# Side-chain swaps in a nanobody against an abasic site processing protein

The starting design is a nanobody (VHH) modelled against an abasic site processing protein from Lactonifactor, possibly a single domain of it. All structures and outcomes here are computed predictions, with no laboratory measurement behind them.

Target: MCGRYYIDEDMVEEILKVVRYADRKLREWKGARDVYPNQAAPVVTGREEELCGEIFVWGFPGYQGKGVIFNARQESAYEKRMFRGSMEQRRCVIPVSSFYEWDRHKNKFTFTRDGDRVMYLAGCYNSFQGEERFVILTDEANACMKPVHDRMPLVLEREEIRDWVFSREKAAVIQKRKSLDLQRVSGYYQERLPLDVR

Starting design: QVQLQESGGGLVQPGGSLRLSCAASGTISSLYNAGWYRQAPGKERELVASIGYDDKINYAESVEGRFTISRDNVKNTLYLQMNSLKPEDTAMYYCRDFLRDSWGQGTQVTVSS

A model of the two together, with the target as the first chain:
């Protein structure tokens, strides 16, 4: 579902308020940027009962190593072989500033949480040939998202991060609760063809 | 960085067919969210066909049933099969990667009697 999100320049500072430890790659992360599938990005994991900041690559290898699978439907992730172990033992959180989605007419929309600088997305991870990779879980779209797309990321409250990461039982409760409200940011534009905007 | 190159345009008689291709280069990432636009002389560009992450496809009403969009993620190529072409299909056709906000340079399609 979501194939692009944004991380602002303050993201490392905000992650450090949440985690006990951060690895070197995270501490050296700089600058605001959009994140696309198959790119490295900050994640929050659990290590020895503490929250940790790390850098993983977005997307599991696709069939025969072509492309990536970068989302998993939260309703069936425990049932899919590709995601089952990750959902049972390797849950993570993806901090983002905003994410994007396109409607059927390809108008682009930006989504945030009202009043929040950071929005926390539920995910899970696995290792592939020594490289740590993650997927973002999706949920059925709520009223805010439905006019744009039928799926949305599974969004967590900051207070749910430890529960998601460390407790399968509490993670299951989170998966069943009502989806959190989002803010659709005003920002419609129609891009001109390159020849018109040169 | 992604570069998009269209090909397959040309001159064709009404009722004829053409297949457009759009090759993406410069990255391993495929055309996960992509489409075709066209612009006839003196007109606004219009979305003709699009294909999203889960292979959901949308067509403009004016081409539905005649045009077919597809993609090959192994070759990083987007296609537009255009059948039963009409003079009003005459336009410059552009490939668009929505995920990266990228455009191709375009390929001309001319349908003339």

Numbering runs sequentially along each chain and follows no antibody scheme.

In CDR3, the binder's Phe98 rests against target Trp102 and Lys106, Leu99 lies along target Gly3, Arg4, Tyr36 and Trp102, and Asp101 pairs with target Arg4 and Lys108. The binder's Tyr32 in CDR1 and Tyr53 in CDR2 both meet target Phe70, while its Asn33, Leu47 and Ser50 gather around target Lys106. Each variant is built on the incumbent, the best design so far, and compared with it.

## N33H

Against the target, the N33H variant is predicted to perform on par with the incumbent. Histidine keeps this CDR1 position's hydrogen bond to target Lys106 and adds contact with target Trp102, to no evident advantage. Asn33 stays.

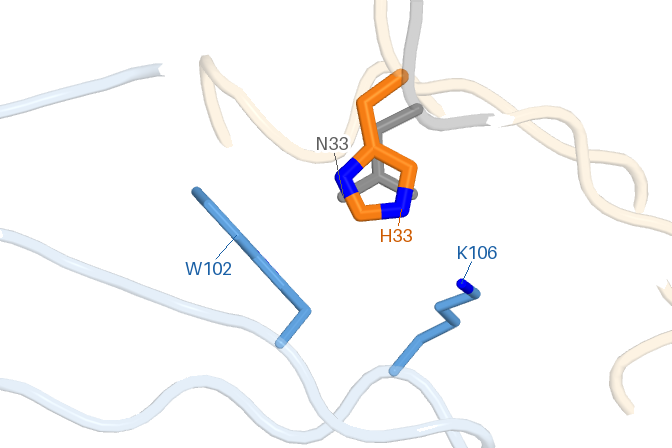
N33H beside target Trp102 and Lys106, with the old side chain gray, the new one orange and target residues blue. The close-ups each come from a single predicted structure, whose polar contacts are dashed; only those that persist from model to model count as bonds in the text.

## D101E

Due to D101E, the modelled interaction is reinforced. The longer CDR3 side chain keeps the salt bridges to target Arg4 and Lys108, rests against Lys108, and no longer sits near the like charge of target Glu191. Better fit and less repulsion plausibly outweigh the loss of binder Arg96's salt bridge to Glu191. This variant becomes the incumbent.

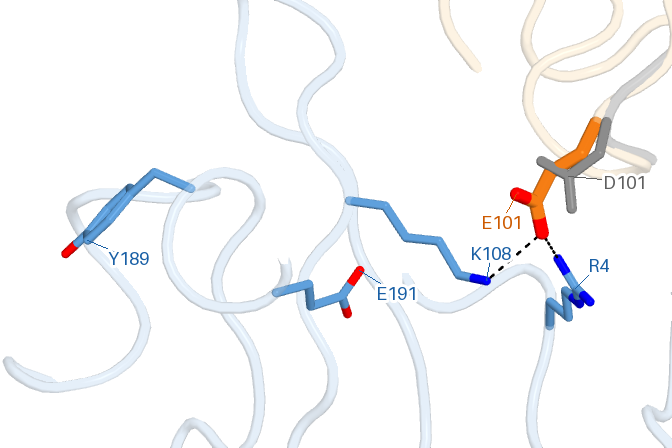
D101E with target Arg4, Lys108, Tyr189 and Glu191.

## R100G

The R100G variant is expected to bind less avidly than the incumbent. Arg100 in CDR3 lies against target Tyr36, which glycine hardly reaches. Binder Ile28 picks up contact with that ring, apparently without compensating, and glycine may also loosen the loop. Arg100 is retained.

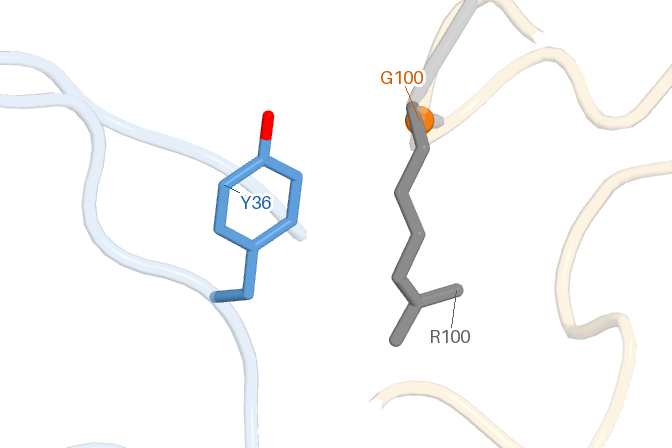
R100G with target Tyr36.

## I28F

Swapped into the incumbent, I28F does not appreciably alter predicted binding. Isoleucine at this CDR1 position only grazes target Pro37 and Gln39, whereas phenylalanine settles against Pro37 and Val68. Binder Tyr32 loses its own contact with Pro37, so the ring may simply trade one contact for another. The swap is dropped.

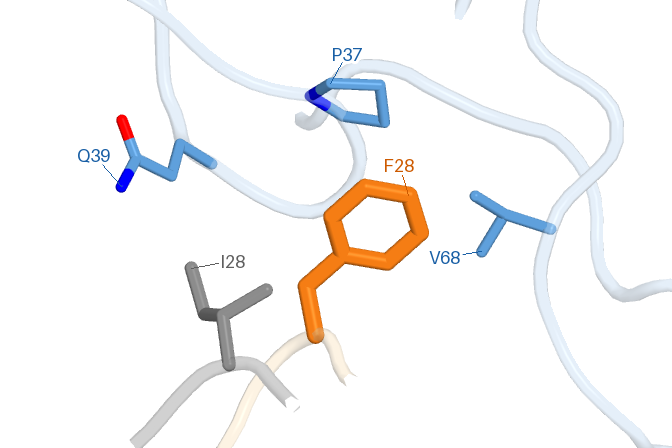
I28F with target Pro37, Gln39 and Val68.

## N33Y

The computed binding call for N33Y is no change. Tyrosine preserves the hydrogen bond to target Lys106 and leans on both it and target Trp102, while the pose shifts and other contacts come and go. As with histidine, a ring seems to add little as long as the hydrogen bond remains. Asn33 stays.

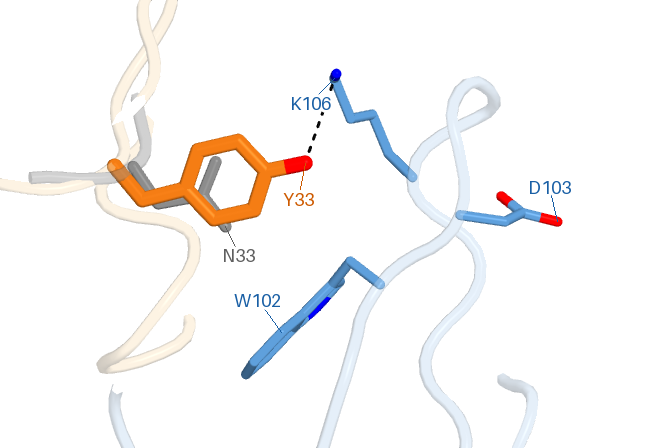
N33Y with target Trp102, Asp103 and Lys106.

## S50Q and Y53S

Against the target, the variant with S50Q and Y53S is predicted to perform far worse than the incumbent. Before these CDR2 swaps, Ser50 touches target Lys106 and Tyr53 covers target Met1, Gly3 and Phe70. Afterward, no reliable pose emerges. Crowding at position 50 or lost nonpolar surface at 53 could be responsible, but the variant cannot separate them. Neither swap is kept.

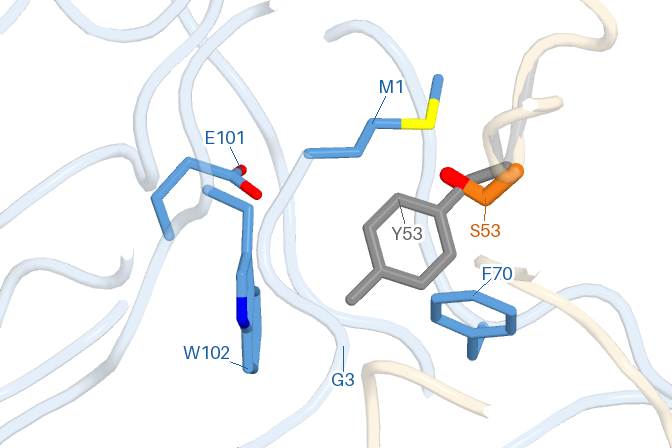
Y53S laid onto the earlier design's pose, with target Met1, Gly3, Phe70, Glu101 and Trp102.

## F98L

Due to F98L, the modelled interaction is severely undermined. Leucine still meets target Trp102 and Lys106 from CDR3, but the pose shifts, and binder Tyr53 and Leu99 lose packing with target Gly3 and Arg4, respectively. The broad, flat ring may seat the loop in a way leucine cannot. Phe98 is retained.

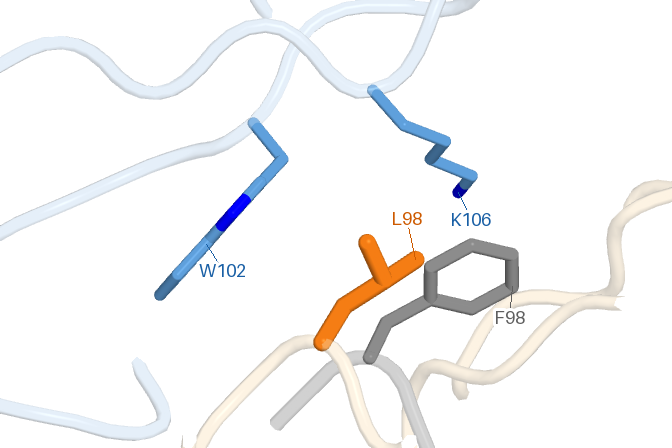
F98L with target Trp102 and Lys106.

## S30D and G52E

The variant with S30D and G52E is likely, by prediction, to bind more avidly than the incumbent. In CDR2, Gly52 scarcely reaches target Lys106, whereas glutamate forms a salt bridge with it and a hydrogen bond to target His149. In CDR1, Ser30 has no stable contact and aspartate only brushes target Gly67. The contacts point toward Glu52, although neither swap is isolated. Both enter the incumbent.

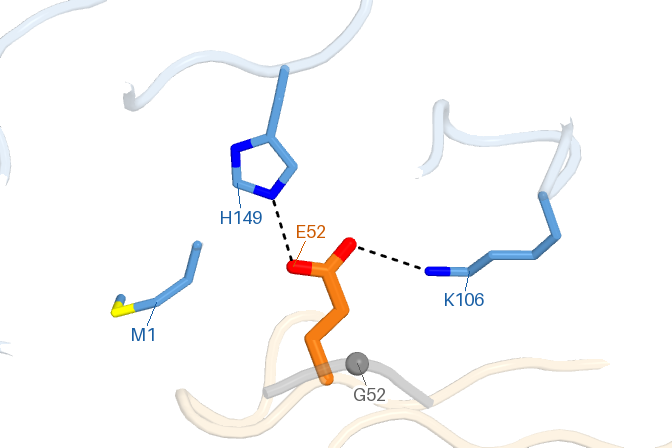
G52E with target Met1, Lys106 and His149.

## S50I

Swapped into the incumbent, S50I greatly impairs predicted binding. Ser50 now only skims target Lys106, yet isoleucine leaves the complex without a dependable pose. Together with the earlier glutamine variant, this suggests that there is little room for a larger side chain here. Ser50 stays.

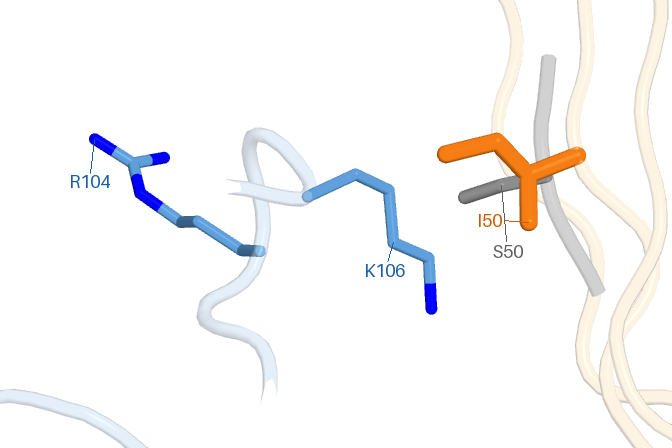
S50I with target Arg104 and Lys106.

## E52N and E101D

The computed binding call for E52N with E101D is a large loss. Neutral, shorter Asn52 gives up the salt bridge to target Lys106 and the hydrogen bond to target His149. Asp101 still pairs with target Arg4 and Lys108 but no longer rests against the latter, and the pose shifts. Both swaps may contribute, and both glutamates are retained.

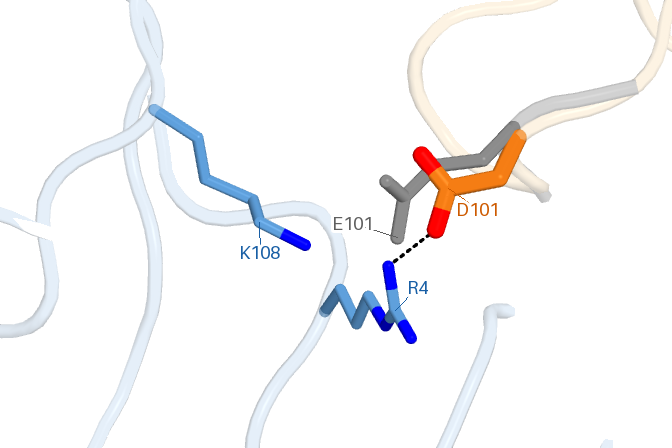
E101D with target Arg4 and Lys108.

## D30F

Against the target, the D30F variant is predicted to perform on par with the incumbent. Phenylalanine lies against target Lys66 and Gly67, where aspartate makes only glancing contact with Gly67. That such different residues fare alike suggests a permissive edge of the interface. Asp30 stays.

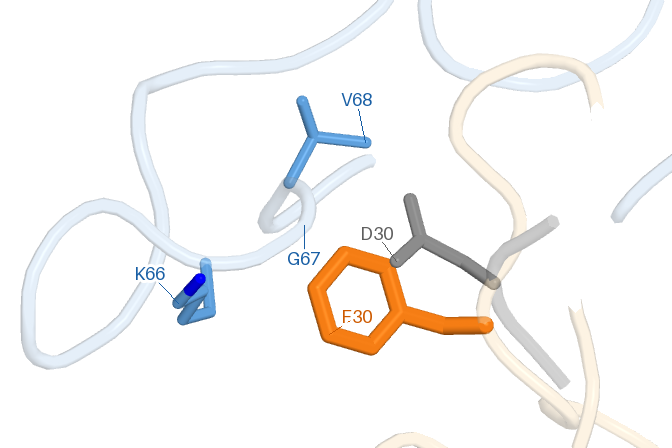
D30F with target Lys66, Gly67 and Val68.

## Y53V

With Y53V, the modelled interaction is essentially undisturbed. Tyrosine contacts target Ile69 and Phe70, while valine contacts target Met1 and Phe70. A smaller nonpolar group thus appears sufficient for this hydrophobic patch. Tyr53 is retained.

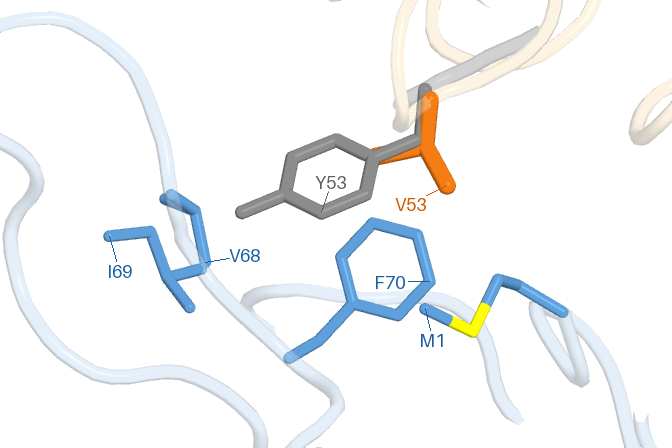
Y53V with target Met1, Val68, Ile69 and Phe70.

## N58D

The N58D variant is expected to bind about as well as the incumbent. Aspartate turns a faint CDR2 contact with target Arg104 into a salt bridge. An exposed ion pair may gain little over the same charges in water, which could explain the result. Asn58 stays.

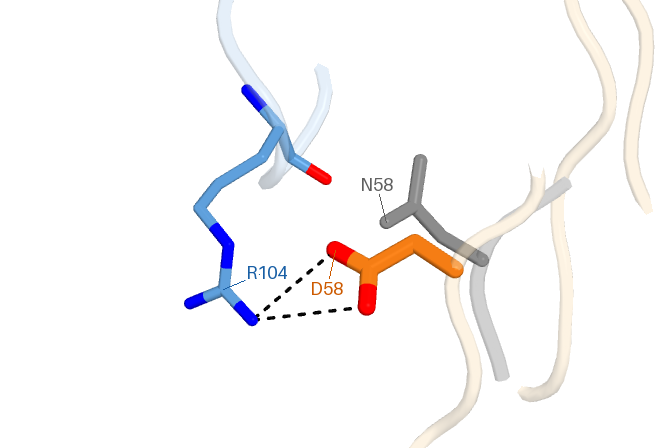
N58D with target Arg104.

## I28N and Y32L

Swapped into the incumbent together, I28N and Y32L do not appreciably alter predicted binding. Ile28 rests against target Gln39, whereas asparagine only hovers near target Pro37, Asn38 and Gln39. Leu32 keeps tyrosine's contacts with target Pro37 and Phe70, but replaces its hydrogen bond to the target Val68 backbone with nonpolar contact. Opposing effects could be hidden here, and the pair is not adopted.

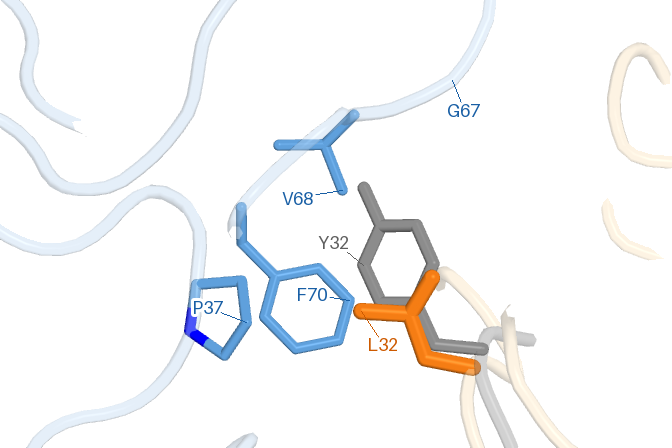
Y32L with target Pro37, Gly67, Val68 and Phe70.

## I28N

The computed binding call for I28N alone is a gain. With Tyr32 in place, Asn28 trades isoleucine's contact with target Gln39 for a hydrogen bond to target Asn38, a good match for an amide. That bond is absent in the paired variant, suggesting that Y32L cancels the benefit. This variant becomes the incumbent.

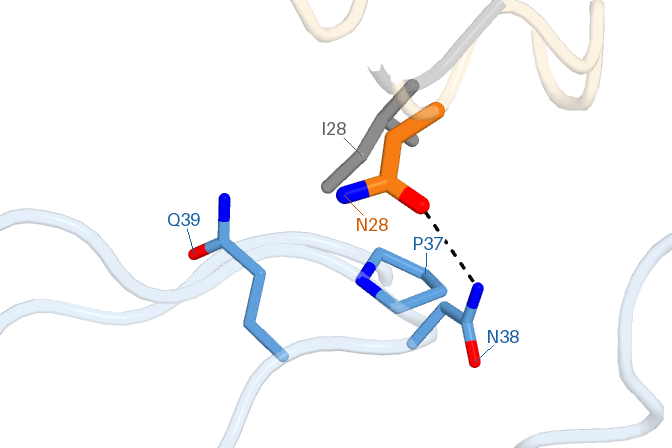
I28N with target Pro37, Asn38 and Gln39.

## R100W

Against the target, the R100W variant is predicted to perform worse than the incumbent. Tryptophan lies against target Tyr36 as arginine does, and binder Lys56 gains a salt bridge to target Asp150, but binder Asn28 loses its hydrogen bond to target Asn38. The rigid ring may disturb neighboring CDR1. Arg100 is retained.

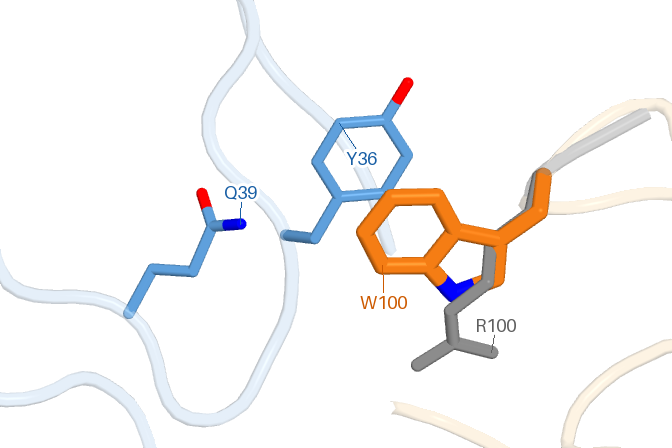
R100W with target Tyr36 and Gln39.

## Y32N

Due to Y32N, the modelled interaction is undermined. Asparagine still touches target Phe70 but loses both target Pro37 and the hydrogen bond to the target Val68 backbone. Since leucine lacks that bond too and is tolerated alongside I28N, lost nonpolar coverage is a plausible cause. Tyr32 stays.

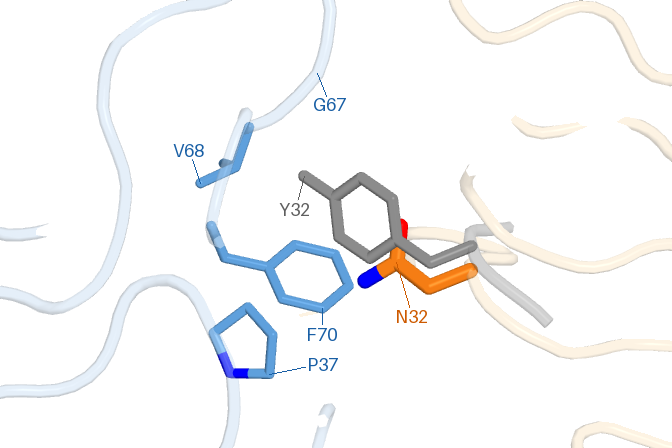
Y32N with target Pro37, Gly67, Val68 and Phe70.

## The resulting design

The best design carries I28N, S30D, G52E and D101E. Its predicted binding is far better than that of the starting design, and its interface is modelled with confidence.

Final design: QVQLQESGGGLVQPGGSLRLSCAASGTNSDLYNAGWYRQAPGKERELVASIEYDDKINYAESVEGRFTISRDNVKNTLYLQMNSLKPEDTAMYYCRDFLRESWGQGTQVTVSS

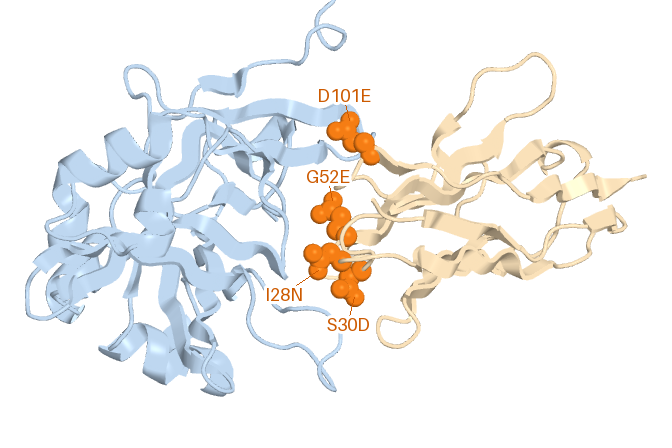
The whole final complex, with the target pale blue, the binder pale orange and side chains that differ from the start as orange spheres.

## What the target asks of a binder

The predictions favor long acidic side chains facing the target's basic residues: binder Glu101 at Arg4 and Lys108, and binder Glu52 at Lys106 and His149. Charge pairing is not always rewarded, as an added bridge to target Arg104 makes no clear difference.

They also favor an aromatic Phe98 against target Trp102 and Lys106, a bulky Tyr32 across target Pro37 and Phe70, and Arg100 along target Tyr36. Among the binder's polar positions, Asn28 suits target Asn38, and every residue tried at 33 hydrogen-bonds to target Lys106. Binder position 53 accepts tyrosine or valine at target Phe70, and position 30 is permissive.

The changes the predictions disfavor are enlarging Ser50, putting leucine at 98, shortening both glutamates together, placing glycine or tryptophan at 100, and using a small polar residue at 32. Extra rings at 28, 30 or 33 add contact without improving predicted binding.